Substitutions in a minibinder against Pelotomaculum RecX

The surface covered by the binder was a mostly helical patch near the C-terminus of regulatory protein RecX from Pelotomaculum, where aromatic and small side chains lay among charged ones. The binder was a helical miniprotein of 70 residues. All structures and binding outcomes described here were computed predictions, not measurements.

Target sequence: METELERAKTAAYRLLSCRRRTKHEIEQRLEQKGFSRDITVQVLTVLADYGYINDREFACFWIEQRLAKKGFRLIKQELLVKGVEAEIIGECLAAAGEEAEYTAAMQQALKKVESSSGNYSFTRLAGFLERRGFSYDTIGRVCRDISGKAGLA

Starting binder sequence: SEKERQAREYIRYILKHARFIVETLEEYRRKARTGSPAERRRAAQTAQHNIRVDLYIIRVVLRRLRRLLQ

Here is the predicted structure of the unmutated complex.
Amino acid sequence: METELERAKTAAYRLLSCRRRTKHEIEQRLEQKGFSRDITVQVLTVLADYGYINDREFACFWIEQRLAKKGFRLIKQELLVKGVEAEIIGECLAAAGEEAEYTAAMQQALKKVESSSGNYSFTRLAGFLERRGFSYDTIGRVCRDISGKAGLA
Amino acid sequence: SEKERQAREYIRYILKHARFIVETLEEYRRKARTGSPAERRRAAQTAQHNIRVDLYIIRVVLRRLRRLLQ
């Protein structure tokens, strides 16, 4: 007959087998399944001690995955909601670097300009990039640079 | 606080983009002084575009700062 601790560990391992999770995500899921706070803390300690959860590794993975669609402003918000510490998020975004965000934003911007049948407006582009959560520095860089890439003099 | 940190970040962006406008004008003056007529026209075009971009960014960030301070 399994103890509450053993049932909680099994549930946590099952969650982790599906995808990477933050400490907070595991905590929330165990509480939603009805496990006590004491049991949840014990499981989180075991998972952290063995390296099965690592919020820094999660944040780096998340940034890499999400940058194809979102800029750093929205990625930061997503990570905050997932319970990653702000200092860790800042370090991981800095490690990814402004050039990675610029490259992602420019790629999306060029696709947007091409799909607009040659009718380009920097304000429409800036609004598009803002809705995708790119930083203001990146938006400005892309809008300034894209005129040159489009061949305009 | 988080609100204060956010407000300082917005102000930093506003100041940065205002500085970019000054730099754009300085770049234009340098190119206009030493360039051919065609080069001067291109420099003016680039400066006008870059200034409009920076003013747009400042306007957007100001709107967000105002909302935050309400």

Helix 2 of the binder supplied most of the starting interface. Its H49, R52, V53 and Y56 gathered around the target's F122, I57 rested on I139, and V61 on Y136, while D54 and R64 formed salt bridges with the target's R144 and E130. From helix 1, Y13 and K16 reached the target around Y136 and D137. Throughout, residues numbered above 70 belong to the target and the rest to the binder. Each design was made from, and compared with, the best sequence so far, called the parent sequence.

Design 1 carried R52A, which seemed to leave predicted affinity about where it was. The helix 2 arginine had lain against the target's F122, and alanine still touched that ring, while the binder's I57 picked up Y136. The long, charged side chain apparently contributed little. The parent sequence was kept.

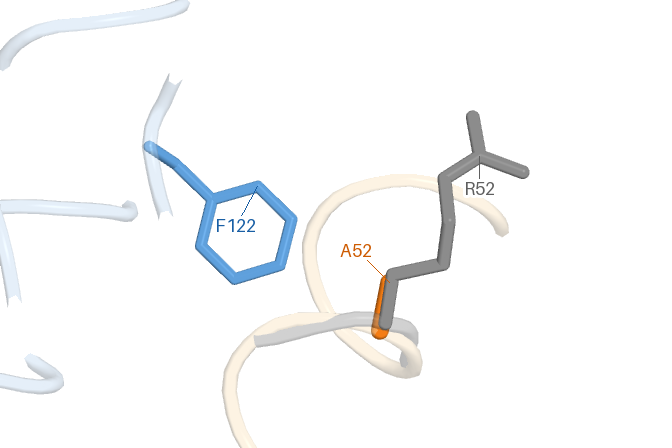
R52A beside the target's F122, with the old side chain in gray, the new one in orange and target residues in blue, as in all the close-ups. In every panel, a dashed line is a polar contact in that particular model; the discussion ignores those that don't recur across predictions.

Design 2 put R52W at the same position, and the outcome for predicted engagement of the target was a loss. Tryptophan met F122 just as arginine and alanine had, so the contacts did not explain the difference. A broad, rigid ring may have been harder to accommodate than a small or flexible side chain. It was not kept.

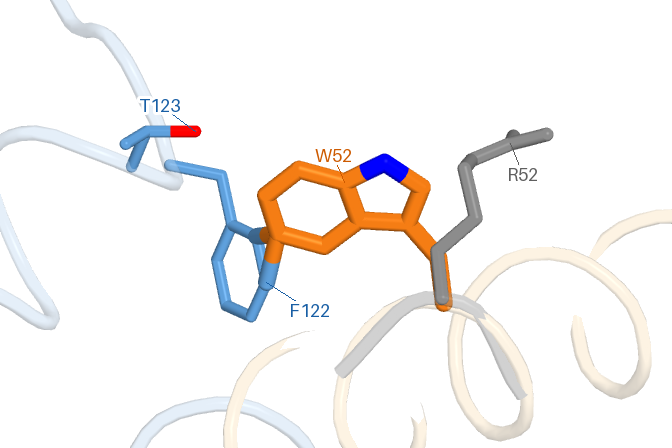
R52W with the target's F122 and T123.

Design 3 combined I57K and R64M and was predicted to bind far worse than the parent sequence. The pair could no longer be placed on the target with confidence. In helix 2, I57 had made a nonpolar contact with the target's I139, and R64 had paired with E130, though close to the like charge of R73. Putting a charge into a nonpolar contact and removing a salt bridge could each have been costly. Both substitutions were dropped.

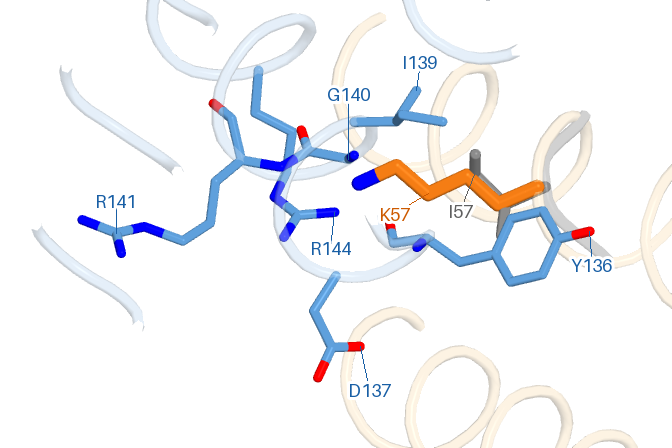
I57K, laid onto the earlier design's pose, with the target's Y136, D137, I139, G140, R141 and R144.

Design 4 paired Y13Q with V61L, which appeared to raise predicted affinity. On helix 1, tyrosine had lain against the target's Y136 and D137, whereas glutamine only grazed Y136. On helix 2, leucine kept valine's contact with Y136, and I57 and V60 now joined it there. Removing the bulky tyrosine may have let helix 2 settle around the target's ring, although this design could not separate the two substitutions. It became the parent sequence.

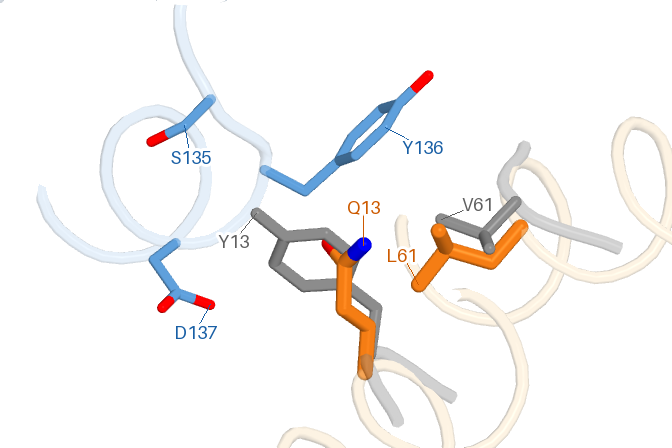
Y13Q and V61L with the target's S135, Y136 and D137.

In design 5, Y56R and R64H together brought a large loss in predicted engagement. No reliable bound arrangement emerged. The binder's Y56 had covered the target's F122, T123 and A126, an uncharged surface likely to suit a ring better than arginine. R64 had reached both E130 and, by a hydrogen bond, Y136, and histidine is shorter and mostly neutral. Either helix 2 substitution could have been responsible, and neither was retained.

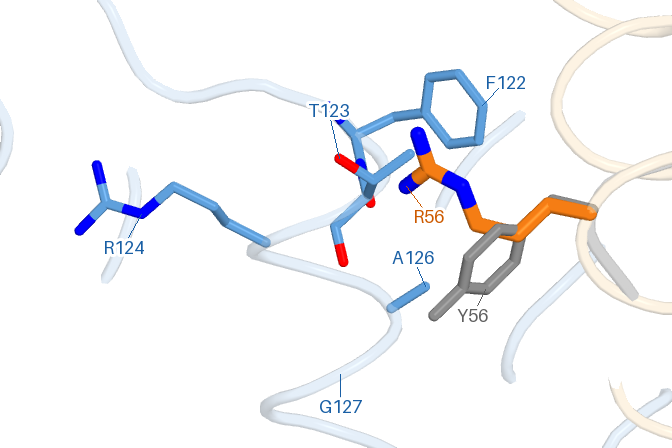
Y56R, laid onto the earlier design's pose, with the target's F122, T123, R124, A126 and G127.

Design 6, with H49N, bound better than the parent sequence in the prediction. This helix 2 histidine had touched the target's F122 and S147 and hydrogen-bonded to the backbone of C143. Asparagine kept only F122, but its neighbours rearranged. N50 gained a hydrogen bond to S147, Y56 shifted from F122 toward G127, and V60 reached E130, while R52 left F122 and V53 left R144. The smaller side chain probably allowed the helix to seat differently. H49N was carried forward.

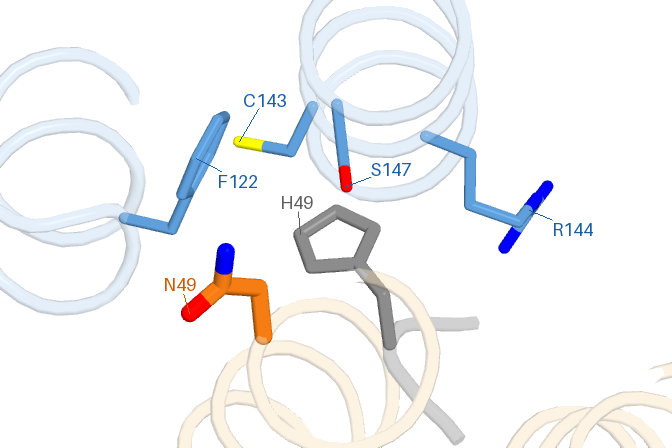
H49N with the target's F122, C143, R144 and S147.

Design 7 introduced H17F, and predicted affinity came out higher. The helix 1 histidine had only brushed the target's Y136 and D137. Phenylalanine sat against Y136, plausibly adding a nonpolar partner to a ring already met by helix 2. The binder's K16 lost its close packing with D137 but kept the salt bridge. This became the parent sequence, now holding Y13Q, H17F, H49N and V61L.

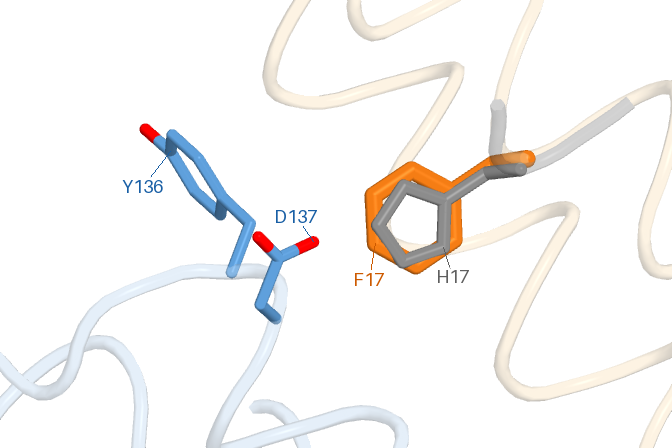
H17F with the target's Y136 and D137.

For design 8, the result of F20R with R64K was a loss in predicted engagement. F20 on helix 1 had rested against the target's R144, and arginine placed a positive charge beside it instead. The salt bridge from the binder's D54 to R144 also disappeared. On helix 2, K64 lost the links to E130 and Y136 while staying near the positive R73. Both changes looked electrostatically unfavorable, though their shares were unknown, and the parent sequence stood.

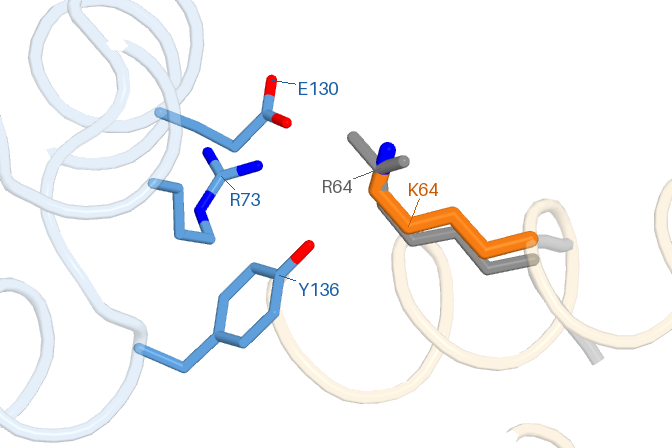
R64K with the target's R73, E130 and Y136.

Against the parent sequence, design 9, with F17Y and L61F, was modelled as binding far worse. Y17 traded phenylalanine's packing against the target's Y136 for hydrogen bonds to the backbone of Y136 and D137 and to the D137 side chain. F61 still touched Y136. Along helix 2, Y56 gained a hydrogen bond to E130 but left T123, I57 left I139, and V60 left E130. The added bulk may have displaced the helix, at a cost the new hydrogen bonds did not repay. The pair was discarded.

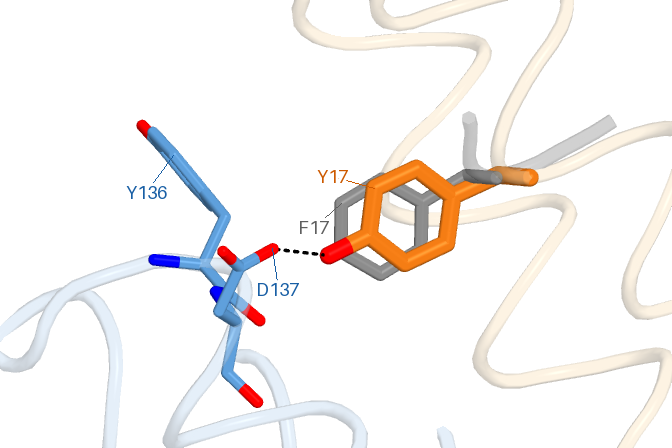
F17Y with the target's Y136 and D137.

Design 10 carried V53I, which left predicted affinity much lower. In the middle of the helix 2 interface, valine had fitted among the target's F122, A126 and C143. Isoleucine kept F122 and C143 but lost A126, and the binder's N50 lost its hydrogen bond to S147. The space was probably too tight for even one more carbon, and valine stayed.

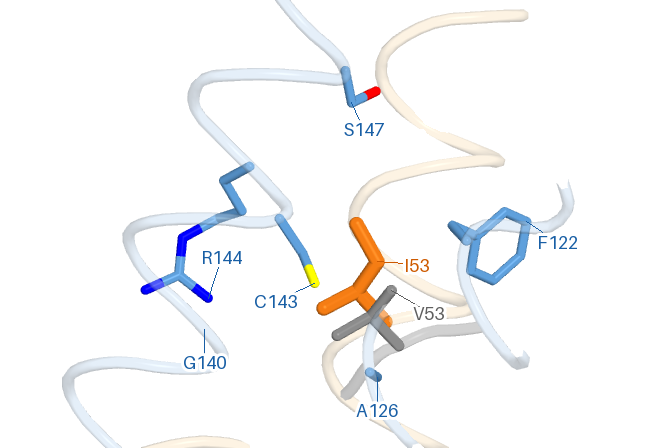
V53I with the target's F122, A126, G140, C143, R144 and S147.

With R42Q in design 11, there was essentially no change in predicted engagement. The helix 2 arginine had lain against G151, near the end of the target chain, and hydrogen-bonded to its backbone. Glutamine only skimmed A150 and G151, which suggested that these peripheral contacts were worth little. The parent sequence was retained.

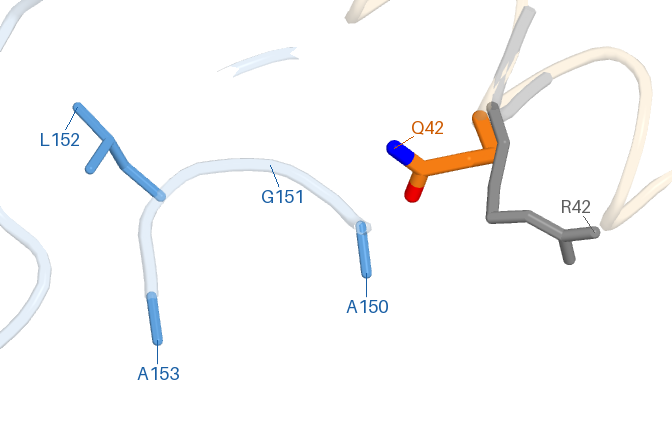
R42Q with the target's A150, G151, L152 and A153.

Design 12, carrying R42S, was expected to bind about as well as the parent sequence. Serine gave up the contacts with the target's G151 and had only a faint one with A150. As with glutamine, neither the length nor the charge of arginine seemed necessary here. With nothing gained, R42 remained.

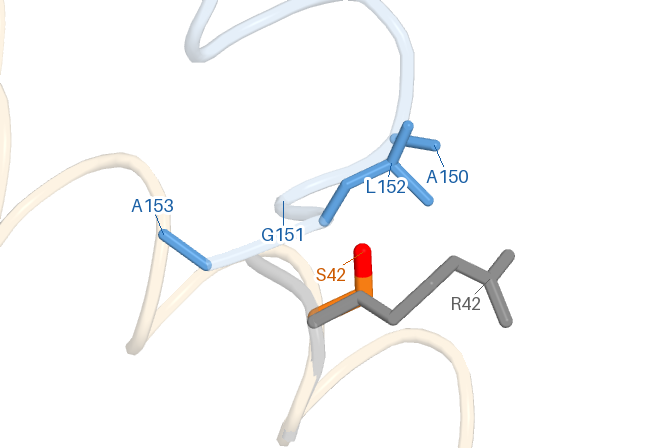
R42S with the target's A150, G151, L152 and A153.

Design 13 combined N49I and R64H, which seemed to lower predicted affinity sharply. Isoleucine touched the target's F122 as asparagine had, but the neighbouring N50 came away from R144. H64 kept a hydrogen bond to Y136 and was clear of R73, yet lacked the salt bridge to E130. The missing charge pair or the branched side chain at position 49 could have accounted for the drop. Neither substitution was adopted.

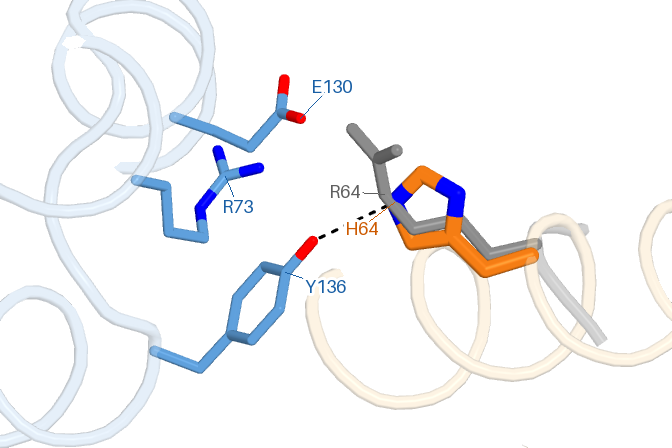
R64H with the target's R73, E130 and Y136.

In design 14, the effect of V60F on predicted engagement was a large loss. Phenylalanine touched the target's E130 and Y136, as valine had, and the binder's R64 now also leaned against Y136. Farther back along helix 2, N50 lost its contact with R144. The ring may have acted as a wedge and tilted the helix, though the contacts changed little for so large an effect. Valine was kept.

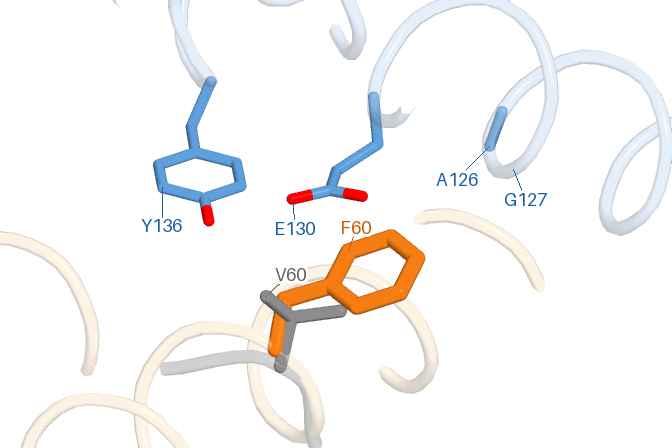
V60F with the target's A126, G127, E130 and Y136.

Compared with the parent sequence, design 15, with L61I, bound about equally well in the model. Isoleucine took over leucine's contact with the target's Y136, and the binder's Q13 also came against that ring. The position seemed indifferent to where an aliphatic side chain branched. The parent sequence did not change.

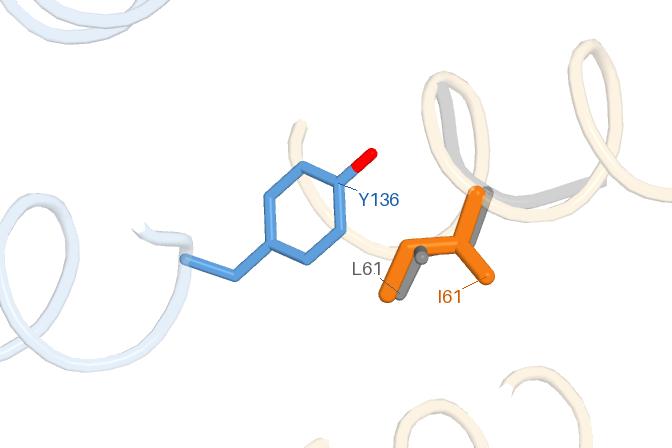
L61I with the target's Y136.

Design 16 carried I57F, and predicted affinity fell steeply. Isoleucine had sat against the target's Y136 and I139, and with phenylalanine the position of the binder became uncertain. Because the side chain remained hydrophobic, size or shape was the likely problem. The earlier design containing lysine here also fitted a need for a compact nonpolar residue. I57 was retained.

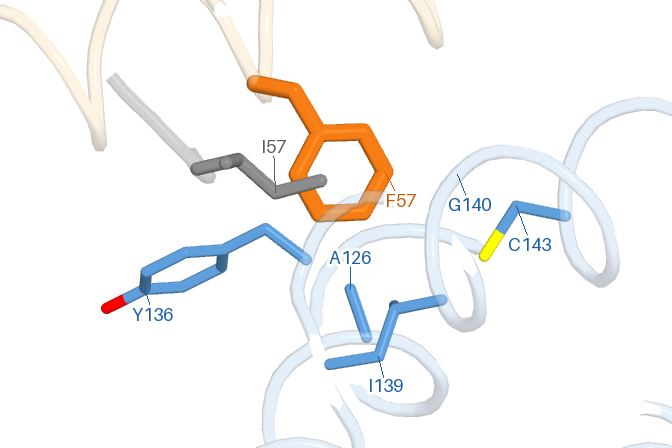
I57F with the target's A126, Y136, I139, G140 and C143.

For design 17, Y56L meant a large loss in predicted engagement. Tyrosine had stretched across the target's T123, A126, G127 and E130, whereas leucine reached only F122 and T123. Alanine and glycine leave a shallow surface on a helix, which a flat ring can cover well, and leucine probably lacked the reach and shape to do so. Y56 stayed.

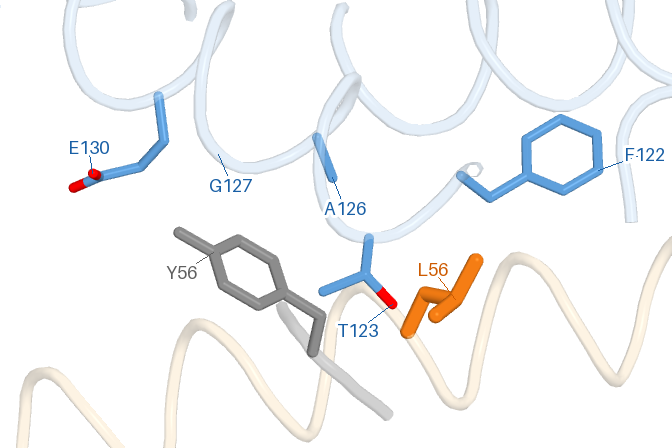
Y56L with the target's F122, T123, A126, G127 and E130.

Design 18, with N50Q, was computed to bind worse than the parent sequence. Asparagine had lain against the target's R144 and hydrogen-bonded to S147. Glutamine kept both contacts and added a hydrogen bond to R144, so the contacts offered no explanation. The longer, more flexible side chain may have cost more to hold in place. It was not kept.

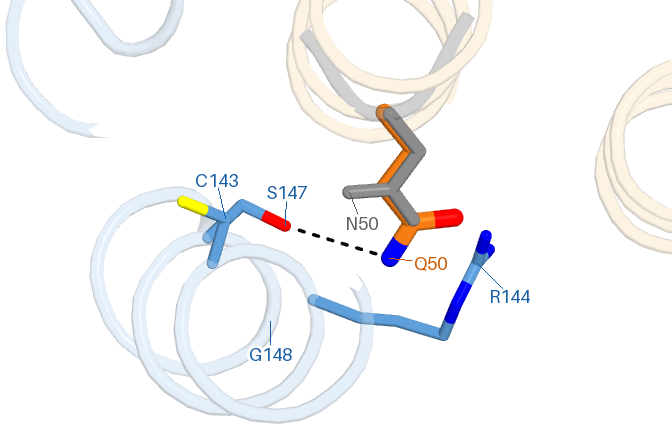
N50Q with the target's C143, R144, S147 and G148.

Design 19 made the reversion L61V, which appeared to leave predicted affinity about the same. Valine touched the target's Y136 just as leucine had. This suggested that the gain in design 4 owed more to Y13Q than to V61L, although the surrounding sequence had changed since then. The parent sequence was kept.

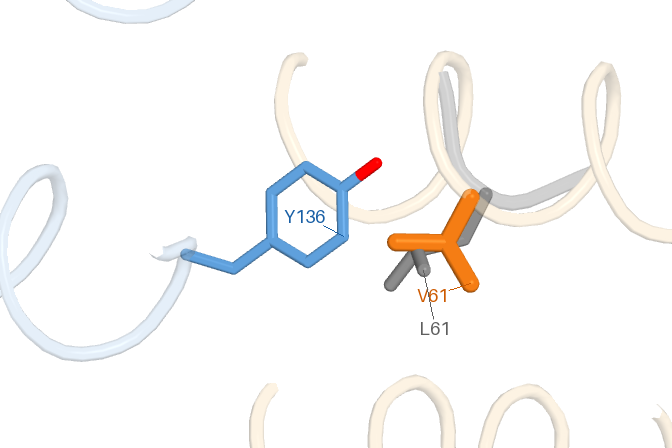
L61V with the target's Y136.

The best sequence overall was design 7, carrying Y13Q, H17F, H49N and V61L. It was predicted to bind far better than the starting design, with a confidently modelled interface.

Final binder sequence: SEKERQAREYIRQILKFARFIVETLEEYRRKARTGSPAERRRAAQTAQNNIRVDLYIIRVLLRRLRRLLQ

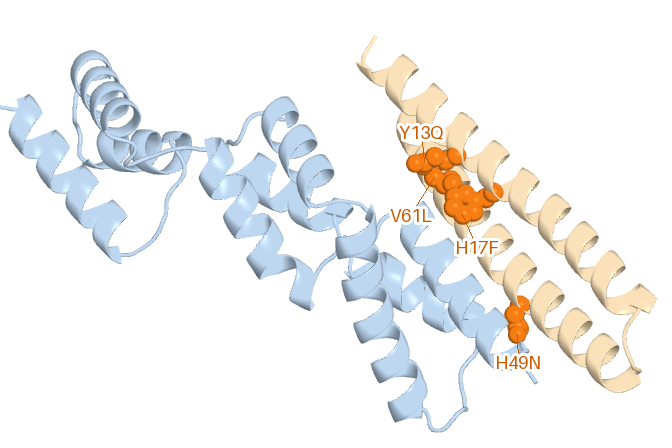
The whole final complex, with the target in pale blue, the binder in pale orange and the side chains that differ from the start as orange spheres.

For this target, the predictions favored a closely fitted helix 2, with small or medium aliphatic residues at its centre. These were the binder's V53 among the target's F122, A126 and C143, I57 against Y136 and I139, and V60 against E130 and Y136. Enlarging any of them was heavily penalized. The broad ring of Y56 was preferred over the target's A126 and G127. Around the target's Y136, the predictions favored phenylalanine at binder position 17, probably glutamine over tyrosine at 13, and any of valine, leucine or isoleucine at 61.

Toward the target's C143 and S147, they favored short polar residues, with asparagine ahead of histidine at 49 and of glutamine at 50. The best design also held salt bridges from K16, D54 and R64 to the target's D137, R144 and E130. Every design that replaced R64 fared worse, though each carried another substitution as well. Position 42 tolerated smaller polar residues, and 52 tolerated alanine but not tryptophan. The predictions argued against extra bulk in the central contacts and, less certainly, against positive charge at 56, at 57 or beside the target's R144. Added hydrogen bonds were not in themselves a sign of better predicted binding.